The target is a glutamate--tRNA ligase family protein from Nitrobacteraceae.

Target sequence: DGLFAAGVPYALRLDMAAAIALAGELSWQELGKGPDGETGTIAARPEAWGDVIIARKETPTSYHLSVVIDDALQGITEVVRGADLFWSTSVHRLLQHLLGLPAPVYRHHALLRDAEGRKLSKSTGSTGL

Starting minibinder: MTVDELKARRLSENEYVGTVLFQNGERVDVDILRRGERYDITADDNDPEIAEGVAEIAAILNQ

Co-folded model of the target and the binder:
Amino acid sequence: DGLFAAGVPYALRLDMAAAIALAGELSWQELGKGPDGETGTIAARPEAWGDVIIARKETPTSYHLSVVIDDALQGITEVVRGADLFWSTSVHRLLQHLLGLPAPVYRHHALLRDAEGRKLSKSTGSTGL
Amino acid sequence: MTVDELKARRLSENEYVGTVLFQNGERVDVDILRRGERYDITADDNDPEIAEGVAEIAAILNQ
Repeated sequence: DGLFAAGVPYALRLDMAAAIALAGELSWQELGKGPDGETGTIAARPEAWGDVIIARKETPTSYHLSVVIDDALQGITEVVRGADLFWSTSVHRLLQHLLGLPAPVYRHHALLRDAEGRKLSKSTGSTGL
Repeated sequence: MTVDELKARRLSENEYVGTVLFQNGERVDVDILRRGERYDITADDNDPEIAEGVAEIAAILNQ
């Protein structure tokens, strides 16, 4: 459902409402902290993401689906990444459940970069007087 | 060199193998050993920029 006219790119999207109805409540285990200090068992919020793209004509799997499948194939049990990806874990957890794949534990950490992506220095007095 | 992610596979109670992904697209394999509440991470690459990134992710794990 949702194929475009011939000769244009198309995308396959997850029907999020149906997916949530099938999956019920989901959570992941968080060893780090989310943006507001969230830790421990985190309730996934996949409804906030809407009908995410899972495949395109040019790329048979989207980023979200590729990450989930690749992690499962590699046997990944723990993922450490920046907290800007904290809530996107909701989509990954939903996809893991729907595909019958194991979920790793996650550890999100605060980003140490400025707006241009440069690593921020810790304020430890390196600029002496 | 800026670290993007660490992805690890648990081999046993205290041993992992993993890959550090850097934002410039480089990947470095690491061994991770858990000792109590701390993690020791070793890479097979002596490049100082890689060592700096590995030290950064180790600090994150050992907070």

Every structure and binding effect described here is predicted by computation, not measured.

Binder K7 lies against target I76 and forms a salt bridge with D71, while binder I60 packs against target H109. What does K7A/I60Q do?

Result: It is predicted to weaken binding greatly, and no reliable pose emerges. Losing a charge pair, making a greasy contact polar, or both could be responsible. The starting design remains the incumbent.

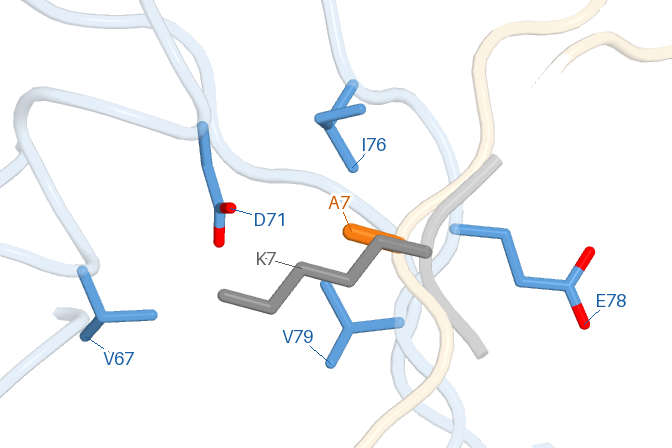
K7A near target D71 and I76, with old side chains gray, new ones orange and target residues blue. These views use one predicted model apiece and draw its polar contacts as dashes; the description keeps to bonds found in a majority of the models.

Binder Y16 grazes target E78, and binder E56 forms a salt bridge with target K119. How does Y16W/E56T fare?

Result: This mutant is expected to help and becomes the incumbent. W16 brushes target T77 and E78, and T56 gives up the salt bridge, only grazing target L112. The pose shifts and binder I60 gains packing on L112, which may explain the benefit.

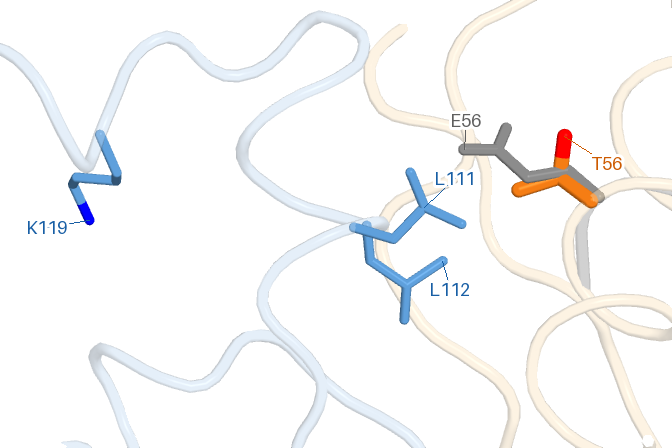
E56T with target L111, L112 and K119.

Binder A8 hydrogen-bonds through its backbone to target T77 and E78, and binder I60 now packs against target H109, L111 and L112. What follows from A8I/I60T?

Result: Predicted binding is much weaker. I8 keeps the backbone bonds and adds contact with target E78, but T60 holds only H109. Threonine may be too small and polar for the two leucines, though I8 could share the blame.

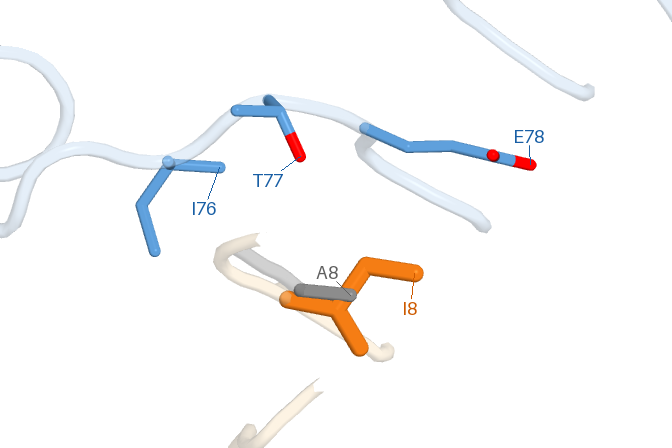
A8I with target I76, T77 and E78.

Binder D4 lightly touches target R81, G82, L112 and R113, and binder I60 rests on the H109/L111/L112 patch. What about D4S/I60W?

Result: The pair is expected to hurt. S4 skims target V80, R81 and G82, while W60 packs only on H109. Even a large hydrophobic residue loses the leucines, suggesting that shape matters here.

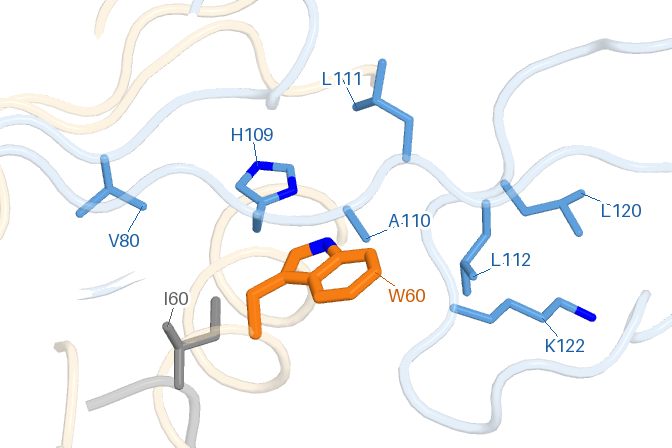
I60W with target H109, L111 and L112.

Binder A8 pairs with the target strand at T77 and E78. Binder R10 packs on T77 and hydrogen-bonds to it through the backbone. What is the effect of A8T/R10S?

Result: The mutant is predicted to weaken binding. Both positions keep their contacts in a shifted pose, so the contacts leave the loss unexplained.

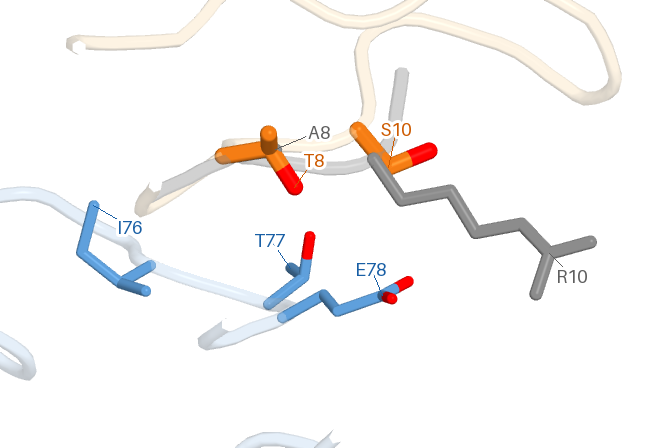
A8T/R10S with target I76, T77 and E78.

Binder L61 packs against target R107, and binder Q63 hydrogen-bonds to target H109. How does L61I/Q63R compare with the incumbent?

Result: Predicted binding is about the same, and the incumbent stays. In a shifted pose, I61 meets target L129, R63 brushes target L120, S121, K122 and T124, and binder I60 loses L112. The new contacts may offset the lost ones.

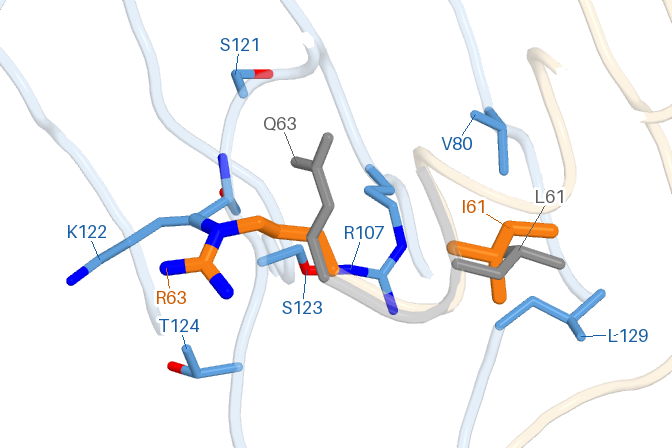
L61I/Q63R near target R107, K122 and L129, with the old binder laid onto the new pose.

Binder L6 packs on target V80 and pairs with its backbone, while binder Q63 bonds to target H109. What happens with L6F/Q63H?

Result: Binding is expected to suffer. F6 retains both interactions with V80, but H63 has no stable contact. Since other mutants give up the H109 bond at no net cost, the bulkier ring at position 6 is a plausible, unproven cause.

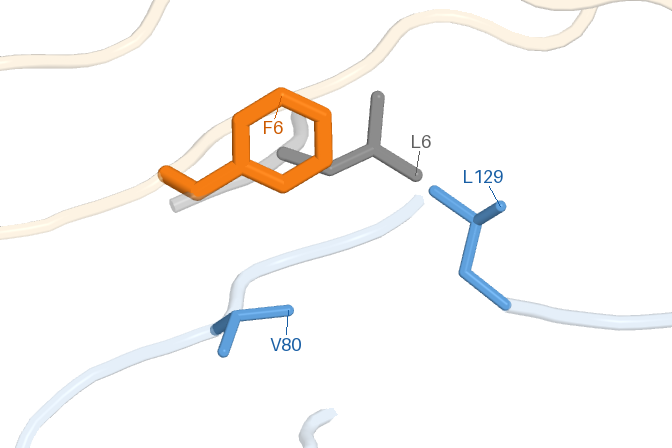
L6F with target V80 and L129.

Binder K7 touches target D71 and I76, and binder A8 bonds to the backbone of target T77 and E78. What does K7M/A8D do?

Result: A large loss of binding is predicted, with no trustworthy pose. Methionine cannot form the salt bridge to target D71, and aspartate would put a negative charge near target E78. Either could destabilize the strand pairing.

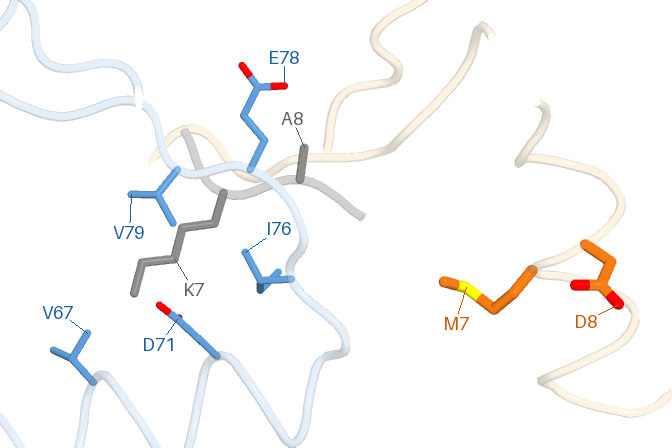
K7M/A8D near target D71, I76 and E78, with the mutant laid onto the incumbent's pose.

Binder L61 leans on target R107, and binder Q63 bonds to target H109. Where does L61T/Q63L land?

Result: It is expected to hurt badly. T61 packs on target V80 and R107 and adds a backbone hydrogen bond to R107, while L63 only grazes H109. The contacts do not explain so large a drop, although threonine's polarity and poor helix propensity may contribute.

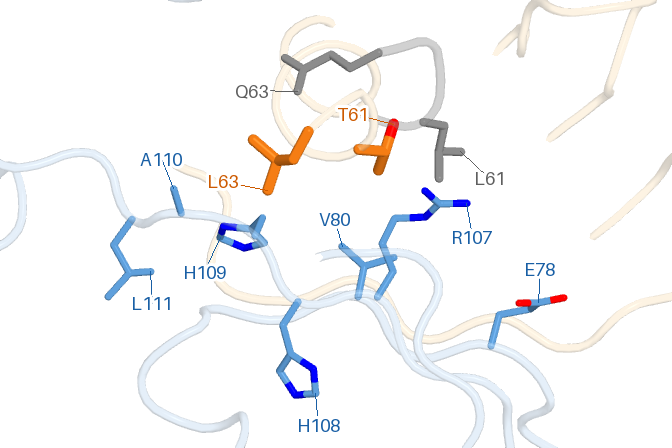
L61T/Q63L with target V80, R107 and H109.

From the same contacts, binder L61 on target R107 and binder Q63 on target H109, what does L61M/Q63F bring?

Result: Little changes in predicted binding, so the incumbent holds. M61 lightly touches target E78, V80 and R107, and F63 brushes H109. Methionine may be a fair substitute for leucine, and the H109 hydrogen bond appears dispensable.

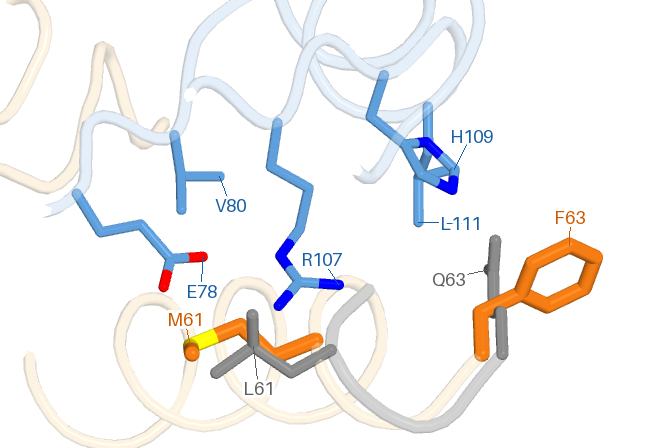
L61M/Q63F with target E78, V80, R107 and H109.

Binder D4 sits loosely by target R81, G82, L112 and R113, and binder I60 covers target H109, L111 and L112. How does D4Q/I60S perform?

Result: Weaker binding is predicted. Q4 makes only glancing contacts, and S60 keeps H109 alone. As with threonine and tryptophan, losing the leucine contacts is a likely cost, though position 60 never changes on its own.

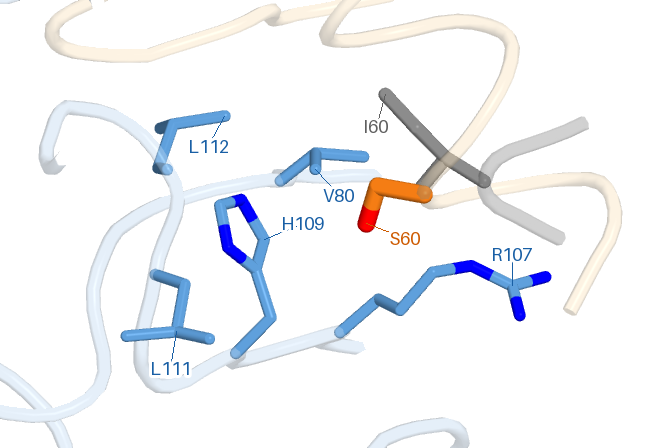
I60S with target H109, L111 and L112.

Binder E5 packs against target R81, while binder L21 has no lasting contact with the target. What is the effect of E5M/L21Y?

Result: The mutations are predicted to strengthen binding, making this the new incumbent. M5 still packs on R81, Y21 just reaches target Q74, and binder I60 loses L112 as the pose shifts. Methionine may suit the nonpolar stem of the arginine, but its share cannot be separated from that of Y21.

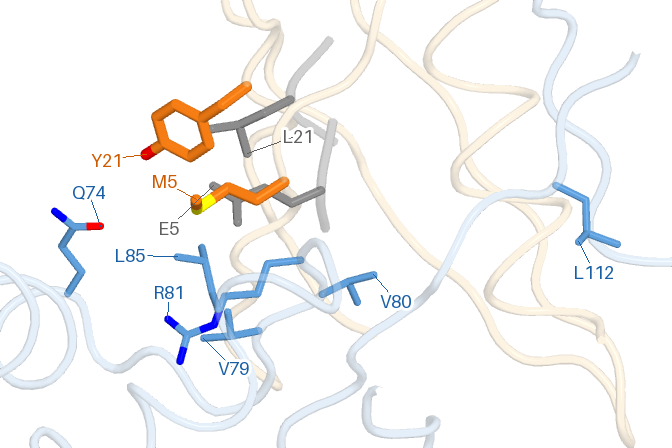
E5M/L21Y with target Q74 and R81.

Binder V20 and I32, on the second and third strands, make no persistent target contact. What does V20I/I32V do?

Result: Predicted binding is essentially unchanged, and the incumbent is kept. Neither new residue engages the target, which probably explains why these conservative swaps matter little.

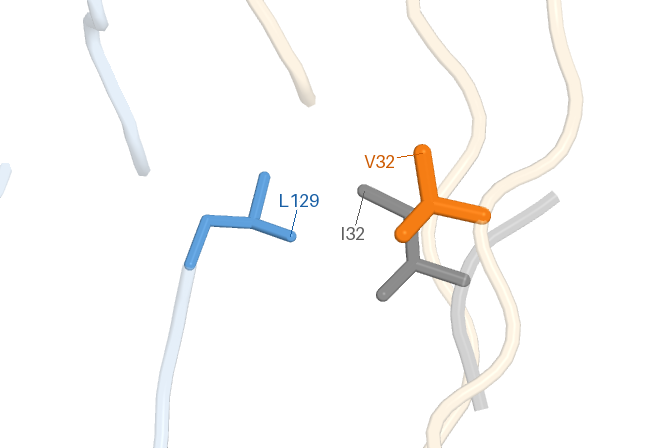
I32V with target L129.

Binder E37, in a loop, lacks a stable target contact, as does binder I32. What about I32V/E37S?

Result: No real effect on binding is expected, and neither mutation is kept. Both positions stay clear of the target, so the lost charge apparently has little role in the interface.

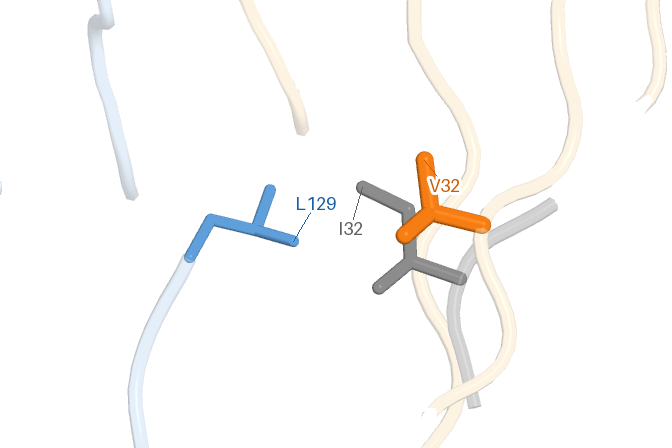
I32V shown beside target L129.

Binder M5 packs on target R81, and binder Q63 no longer holds a target contact in this incumbent. How does M5I/Q63Y fare?

Result: This mutant is predicted to weaken binding. I5 packs on target V79 as well as R81, and Y63 finds no partner. The contacts give no clear reason, though branched isoleucine may fit less well than flexible methionine.

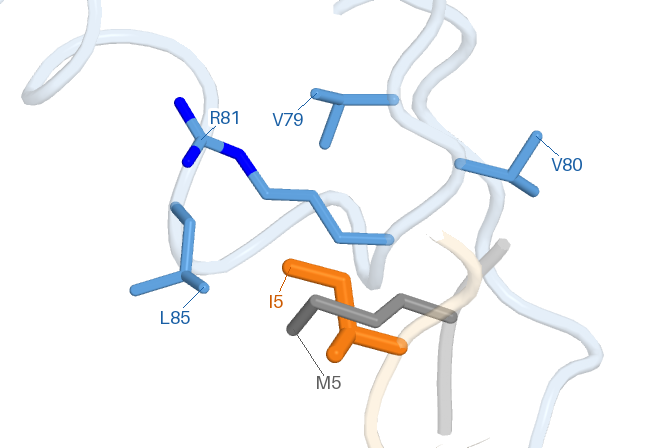
M5I with target V79, V80 and R81.

Binder A8 pairs with target T77 and E78, and binder L61 packs on target R107. What comes of A8R/L61Y?

Result: It is expected to hurt severely. R8 forms a salt bridge with target E78 but comes close to the like charge of R107. Y61 hydrogen-bonds to E78 and packs on E78, V80 and R107. Despite the added contacts, repulsion and two larger side chains crowding one site may outweigh the gains.

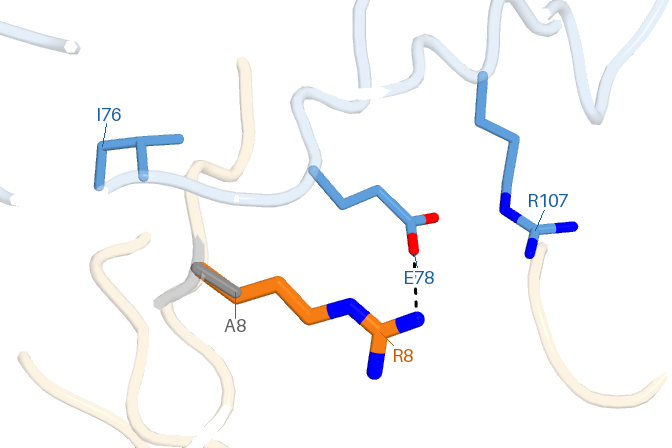
A8R with target I76, E78 and R107.

The best design overall carries E5M/Y16W/L21Y/E56T. It has a confidently modelled interface and is predicted to bind far more strongly than the starting design.

Final sequence: MTVDMLKARRLSENEWVGTVYFQNGERVDVDILRRGERYDITADDNDPEIAEGVATIAAILNQ

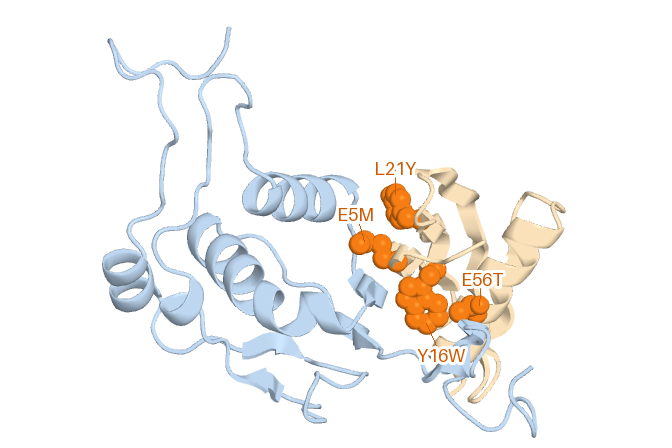
The final complex, with the target pale blue, the binder pale orange and the mutated side chains as orange spheres.

The predictions favor a binder strand that pairs with the target's backbone at T77, E78 and V80, supported by a helix packing on R107, H109 and L111. Along the binder strand, they favor methionine at 5 against target R81, leucine at 6 on V80, lysine at 7 for the salt bridge to D71, and small alanine at 8. Binder R9 and R10 complete this edge at target G75 and T77. On the helix, isoleucine is preferred at 60, and leucine or a similar aliphatic residue at 61. Binder W16, Y21 and T56 belong to the favored combinations, while positions 20, 32, 37 and, less certainly, 63 tolerate some change.

Because every mutation comes paired, these preferences are inferences. The predictions argue against removing the charge at 7, enlarging position 8, putting polar or bulky residues at 60 or 61, and treating extra contacts alone as a sign of a better design.